The target is a DUF1311 domain-containing protein from Rhizobiaceae.

Target sequence: MSESTAATRALIFALLAAPLLAGAQTAHAASFDCNKPDLAADEQAICQTPALNDMDVKMVTTFDLLSGLLAMGARGSLQDQQIAWLTKRGECGADLDCLTTAYVARMADLAKVYDGLQRPQ

Starting nanobody (VHH) binder, numbered sequentially along the chain: QVQLVESGGGLVQSGDSLRLSCTASGRSISKYNMGWYRQAPGKRRELVADISSKRYIYYADSVKGRFTISRDNTKDTVYLQMNSLKPEDTAVYYCNARDPATREDYWGKGTQVTVSS

Folding the sequences together gives this model.
């Protein structure tokens, strides 16, 4: 299972989702297109590593669902948290352990947001 | 605004070494991820090496073991030491500064590296 095989699969998915990714490229808190020019080091590592790619898809899906469930003020806070987290991910460069830790931490934070919707009665 | 100026390119023979430099002005490079990209005629621009603001380092497989990236934040300069150059390394080399917070890119104008066989 080579790194190039993961990148090839990511390119196929990116082509199938082209309309959505065009809109997402203007957003601060969205996943990215593995087929775009000039991938950064963290993006290249994510596209080439199936486990990281899977975590990115899961993270974006969870973020989008929560964003649709939250009221305007809480949604704004979630978006600010996403921007801050993307900064931390970018600072990892292509370091796989740093990236993995960042995704695990983000998924835990998103889970806390979800638990808040269900629990504080 | 960040302005990036590359230097150190040129024509060399296969097996030679070159050192590229990229000096930033306008702002300190300390918060930026700094990278070298290259573009050969008719090809897409590709990432060659990157050094993050936290000093995590990446090399493309095609250059690993031959190229070394480093940064000197006190001089606002990033370097690419290129050893054992091959004709396949012939390209325009661009310096890039990327703000991990805003994801905004700044690009130099590039420096030509030509490796004859």

All structures here are predicted, and every statement about binding comes from scoring those models rather than from measurement.

The first trial was P100G, in the binder's CDR3, and scoring it suggested far poorer binding. Pro100 had rested against Thr87, Gly90 and Glu91 on a target helix, whereas the glycine variant could not be placed with confidence. Proline offers a compact nonpolar ring and stiffens the backbone, and losing both probably hurt.

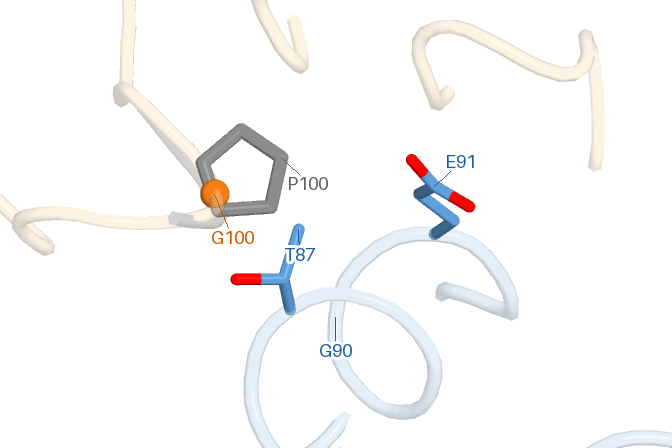
P100G beside target Thr87, Gly90 and Glu91, with the old side chain gray, the new one orange and target residues blue. Each close-up shows one of several predicted models, with close polar atoms joined by dashes; the text counts only contacts that most of the models share.

After S52F, in CDR2, the binder was predicted to hold the target far more loosely than the parent (the best design so far) did. Ser52 had hydrogen-bonded to the backbone of target Glu91. The variant had no reliable pose, but phenylalanine cannot replace that bond and may be too bulky so near the target's main chain.

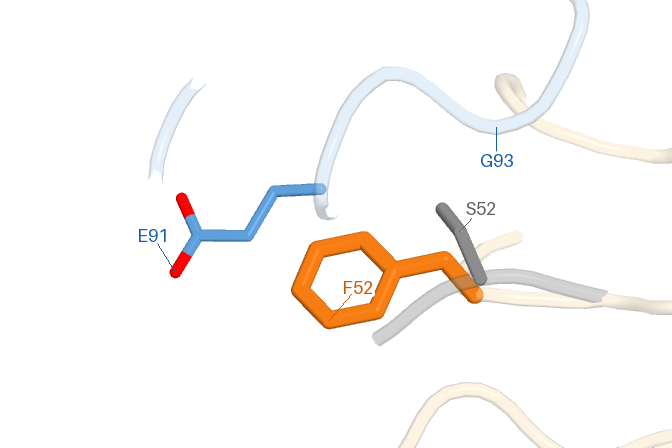
S52F laid onto the parent's pose, with target Glu91 and Gly93.

With P100R, predicted binding appeared greatly diminished, and no dependable pose emerged. A long, flexible, charged arginine was presumably a poor substitute for the ring that lay against target Thr87, Gly90 and Glu91.

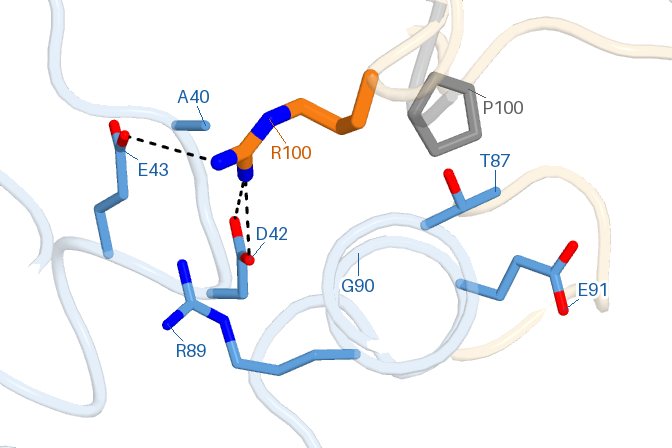
P100R with nearby target residues, including Thr87, Arg89, Gly90 and Glu91.

Next to the parent, the P100D variant was predicted to bind far worse. Its placement was also uncertain. Aspartate would bring a negative charge near target Glu91, but since glycine and arginine also fared badly, the loss of proline was the simpler explanation.

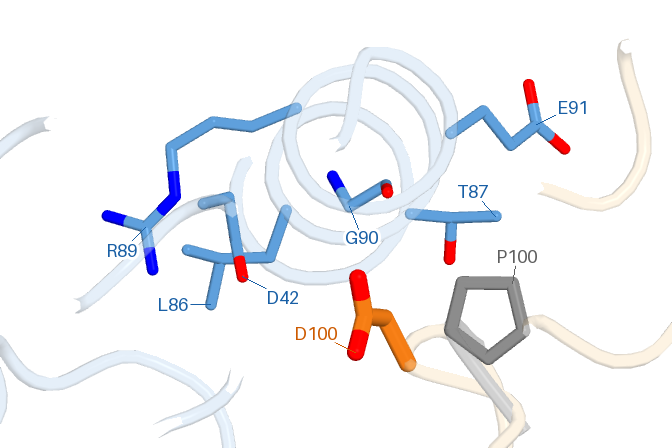
P100D laid onto the parent's pose, with target residues including Thr87, Gly90 and Glu91.

Scoring D105N, in CDR3, suggested better binding, and the mutation was carried forward. Neither aspartate nor asparagine touched the target consistently, so contacts did not explain the gain. Removing a negative charge may have suited a target surface bearing several acidic residues.

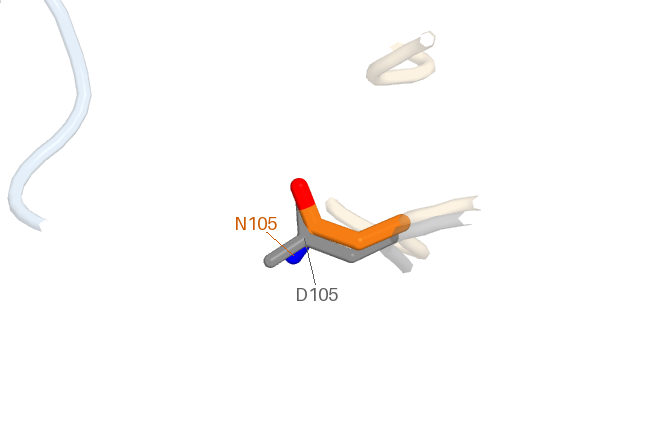
D105N, with no target residue close enough to be drawn.

After Y56R, in CDR2, the modelled hold was looser than that of the new parent. Arginine kept the tyrosine's packing against target Cys92, Asp95 and Cys98 and added a salt bridge to Asp95. Elsewhere, binder Arg98 gained a salt bridge to target Asp42, and binder Tyr37 traded packing on target Asp38 for a hydrogen bond to the Ala41 backbone. Binder Arg44 lost its bond to the backbone of target Asn35. A flat aromatic ring may cover the cysteines better than a flexible charged chain does.

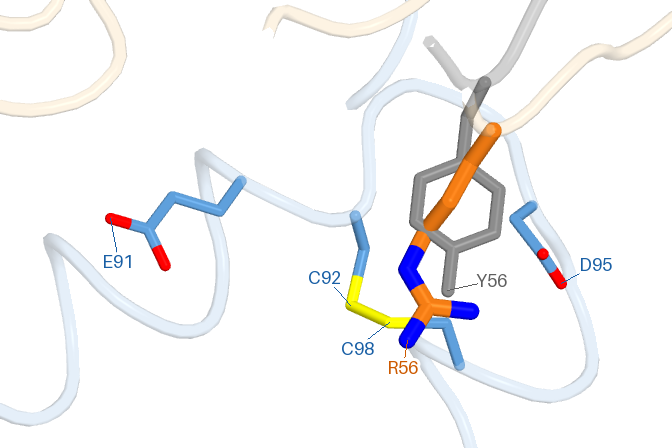
Y56R with target Glu91, Cys92, Asp95 and Cys98.

In the presence of K54Y, also in CDR2, computed binding was much diminished. Lys54 had lain against target Glu91. The tyrosine instead hydrogen-bonded to the target's Cys92 backbone and to Asp95, on which it also packed, while binder Tyr56 lost contact with Cys92. The new bonds apparently did not make up for disturbing Tyr56 and taking a positive charge away from Glu91.

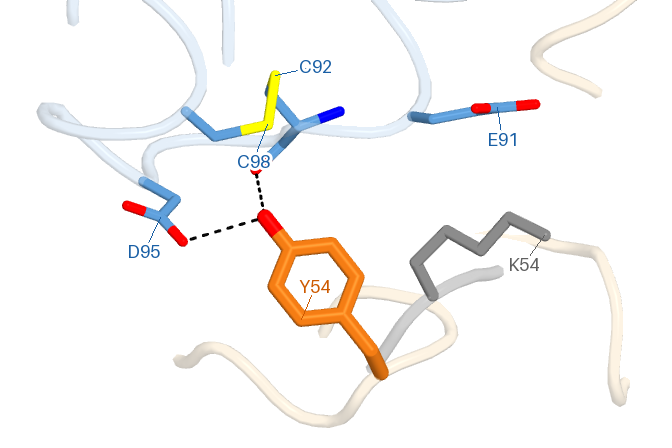
K54Y with target Glu91, Cys92, Asp95 and Cys98.

Compared with the parent, the CDR2 variant S53H was expected to bind far worse. Serine and histidine both only grazed target Glu91, and binder Lys54 even gained a salt bridge to it. These contacts did not account for the drop.

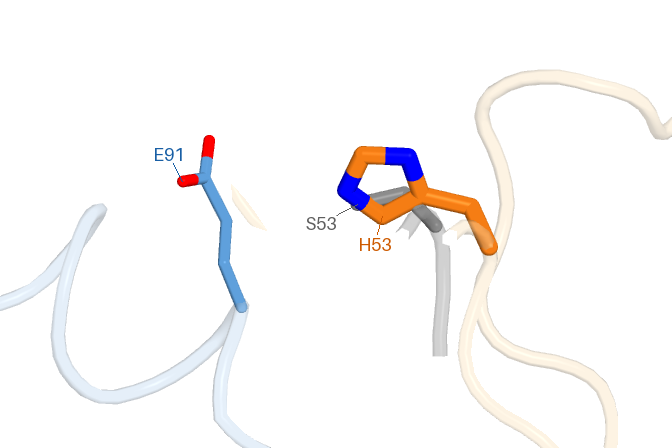
S53H with target Glu91.

Scoring S53Y suggested far poorer binding, and the model gave no trustworthy pose. Because Ser53 hardly met target Glu91, the histidine and tyrosine results together hinted that a small residue here helps CDR2 keep its shape.

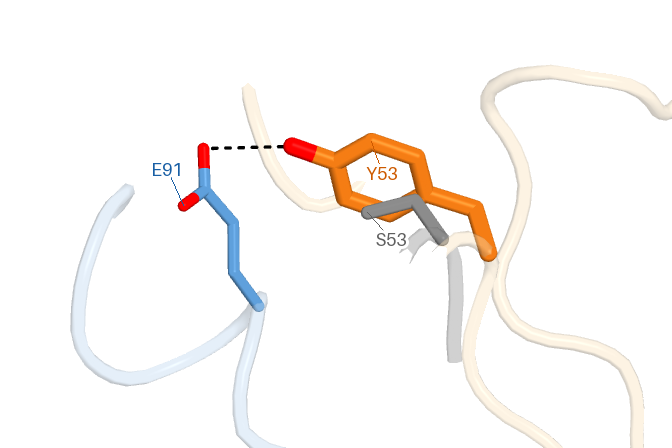
S53Y with target Glu91.

After R55G, in CDR2, the binder was predicted to hold on more tightly, and this design, which also carried D105N, became the parent. Neither residue made lasting contact with the target, so any benefit was presumably indirect. Glycine tolerates backbone angles that other residues resist, and may have eased the turn between binder Lys54 and Tyr56.

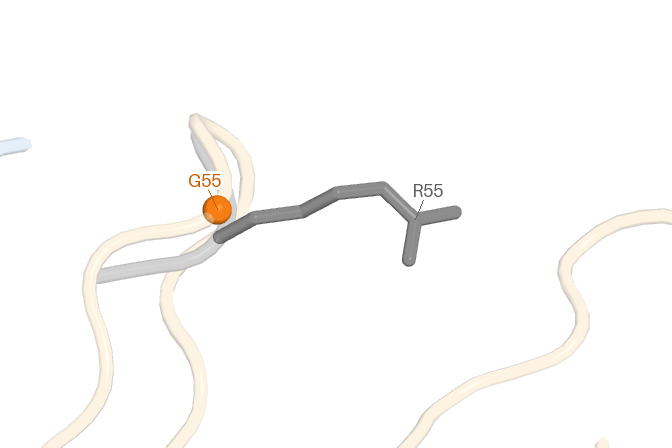
R55G, with no target residue near enough to be shown.

With D50E, in CDR2, predicted binding appeared sharply diminished. Glutamate packed against target Ala41, as aspartate had, and added a hydrogen bond to its backbone. The contacts left the loss unexplained, though the longer side chain may have crowded this spot.

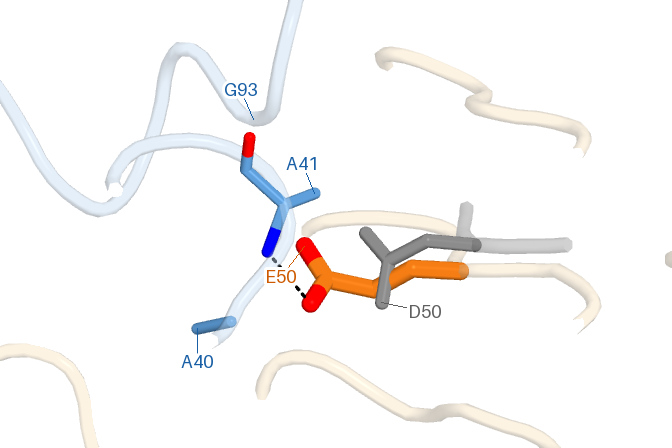
D50E with target Ala40, Ala41 and Gly93.

Next to the parent, the P100K variant was computed to bind far worse. Lysine still lay against target Gly90 and Glu91, as proline did in this parent. Binder Arg98 gained a salt bridge to target Asp42, while binder Tyr37 lost its packing on target Asp38. Touching the same helix residues seemed insufficient without proline's shape and rigidity.

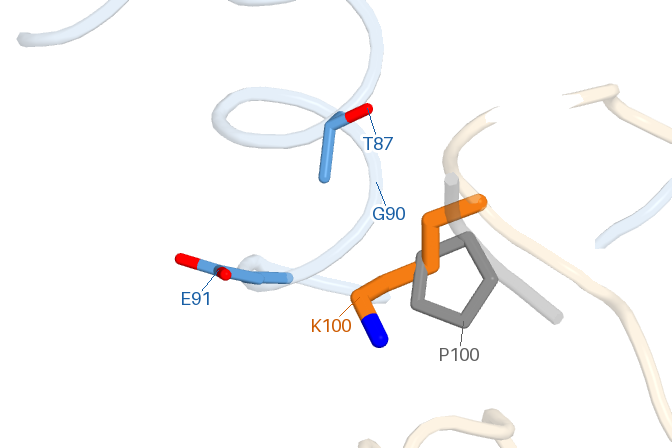
P100K with target Thr87, Gly90 and Glu91.

Scoring S52R suggested much poorer binding, with no reliable placement on the target. Arginine can donate hydrogen bonds, but it is probably too long to take over serine's short link to the backbone of target Glu91.

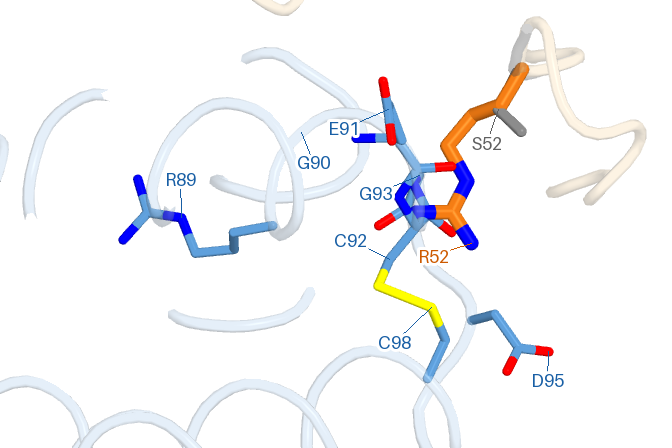
S52R laid onto the parent's pose, with target residues including Glu91, Cys92, Gly93 and Asp95.

After P100A, the predicted hold was looser than the parent's. Alanine kept the contact with target Gly90 but not with Glu91, and binder Arg98 exchanged its salt bridge to target Glu43 for a hydrogen bond to the Asp38 backbone. The loss was milder than with the other replacements, perhaps because a small nonpolar side chain partly mimics proline.

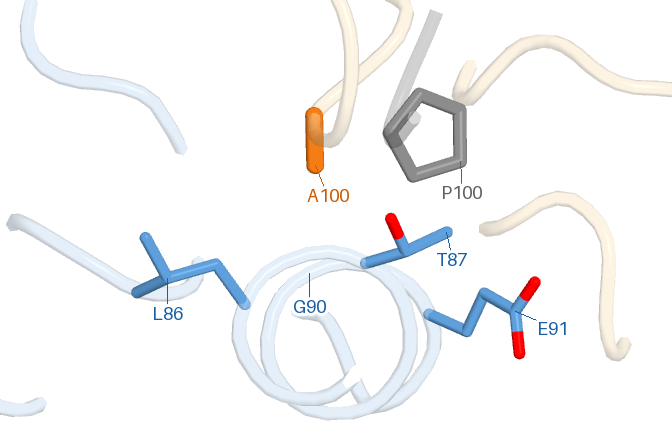
P100A with target Leu86, Thr87, Gly90 and Glu91.

In the presence of S52D, modelled binding was greatly diminished and the pose was uncertain. Although aspartate is short, it normally cannot donate a hydrogen bond as serine's hydroxyl can, and it would put a negative charge beside target Glu91.

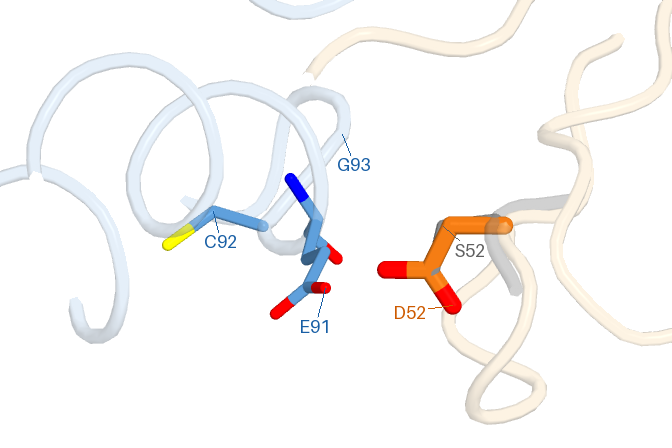
S52D laid onto the parent's pose, with target Glu91, Cys92 and Gly93.

The CDR2 variant Y58F was predicted to bind about as well as the parent, which was retained. Phenylalanine lost the tyrosine's hydrogen bond to target Gln44 but still packed against target Ala94, suggesting that the hydroxyl contributed little.

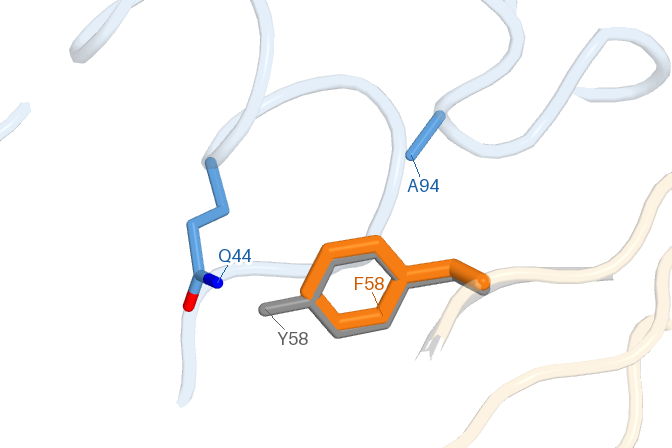
Y58F with target Gln44 and Ala94.

Scoring A101N, in CDR3, suggested poorer binding. Alanine had only brushed target Thr87, whereas asparagine hydrogen-bonded to it. A bond at the edge of an interface competes with water, and may not have repaid the cost of fitting in a larger polar side chain.

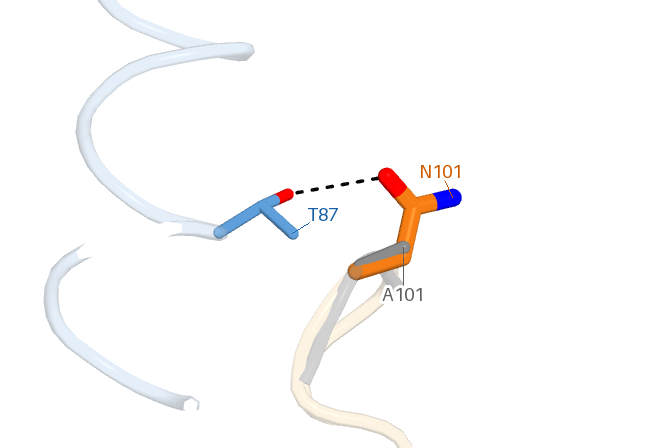
A101N with target Thr87.

After S52T, the binder was expected to hold on far more loosely than the parent. Threonine retained a hydroxyl yet lost the bond to the backbone of target Glu91, making only glancing contact with Glu91, Cys92 and Gly93. Binder Arg98 gained a salt bridge to target Asp42. Even one extra methyl group seemed enough to spoil the fit.

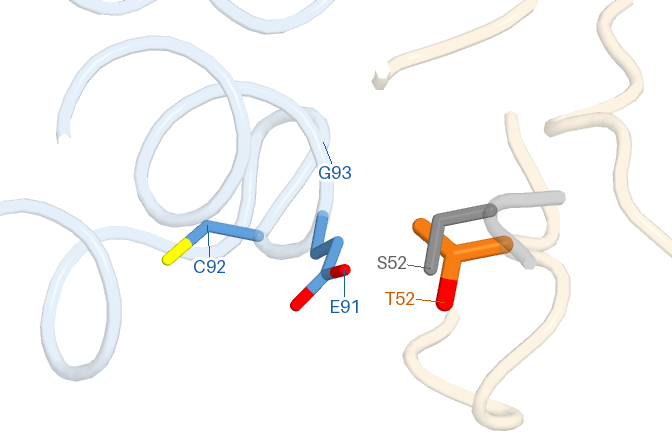
S52T with target Glu91, Cys92 and Gly93.

With R98S, in CDR3, predicted binding appeared much diminished. Arg98 had packed against target Ala40 and formed a salt bridge with target Glu43, despite lying near the positive Lys36 of the target. Serine made no stable contact. Binder Arg103 picked up a salt bridge to target Asp42 but also came close to the like-charged Arg89. Binder Tyr37, Arg44 and Tyr58 lost contacts with target Asp38, Asn35 and Gln44, respectively, which suggested that Arg98 helped seat this whole side of the interface.

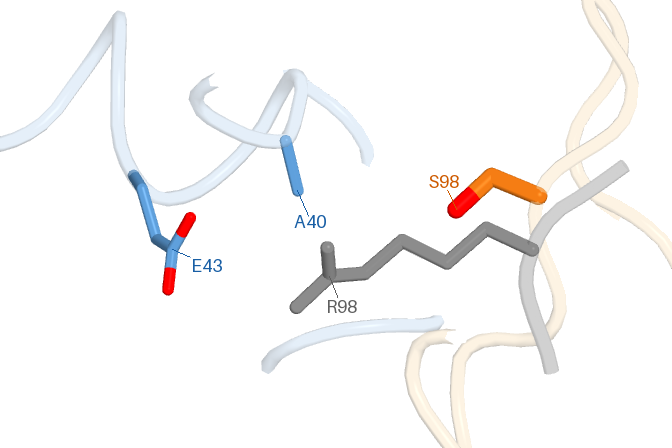
R98S with target Ala40 and Glu43.

The best design overall carried D105N and R55G. It was predicted to bind far better than the starting nanobody, with moderate confidence in the modelled interface.

Final sequence: QVQLVESGGGLVQSGDSLRLSCTASGRSISKYNMGWYRQAPGKRRELVADISSKGYIYYADSVKGRFTISRDNTKDTVYLQMNSLKPEDTAVYYCNARDPATRENYWGKGTQVTVSS

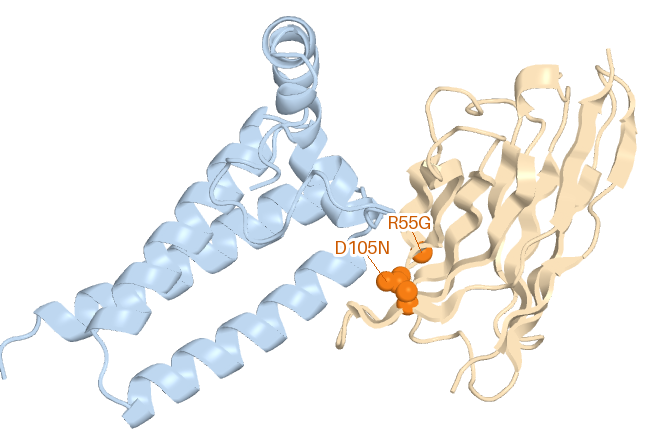
The final complex, with the target pale blue, the binder pale orange and the side chains that differ from the start shown as orange spheres.

Around the target's Gly90 to Cys98 stretch, the predictions favored a close fit from the binder: a rigid Pro100 against the helix, a small Ser52 bonded to the Glu91 backbone, Lys54 alongside Glu91 and aromatic Tyr56 over the cysteines. Binder position 58 accepted either tyrosine or phenylalanine against target Ala94. Around target Ala40 to Glu43, they favored the binder's long, positive Arg98 and short Asp50. The binder's framework residues Tyr37, Arg44, Arg45, Leu47 and Trp107 met the target between Asn35 and Ala41, and its CDR1 residue Asn33 bonded to the target's Gly90 backbone, but none of these was varied.

The models argued against replacing Pro100 or Arg98, and against enlarging binder positions 50, 52, 53 or 101. A new hydrogen bond or salt bridge at a mutated position did not by itself improve predicted binding. What the predictions favored was keeping the contacting residues and adjusting those just outside the interface, with glycine at binder position 55 and asparagine at 105.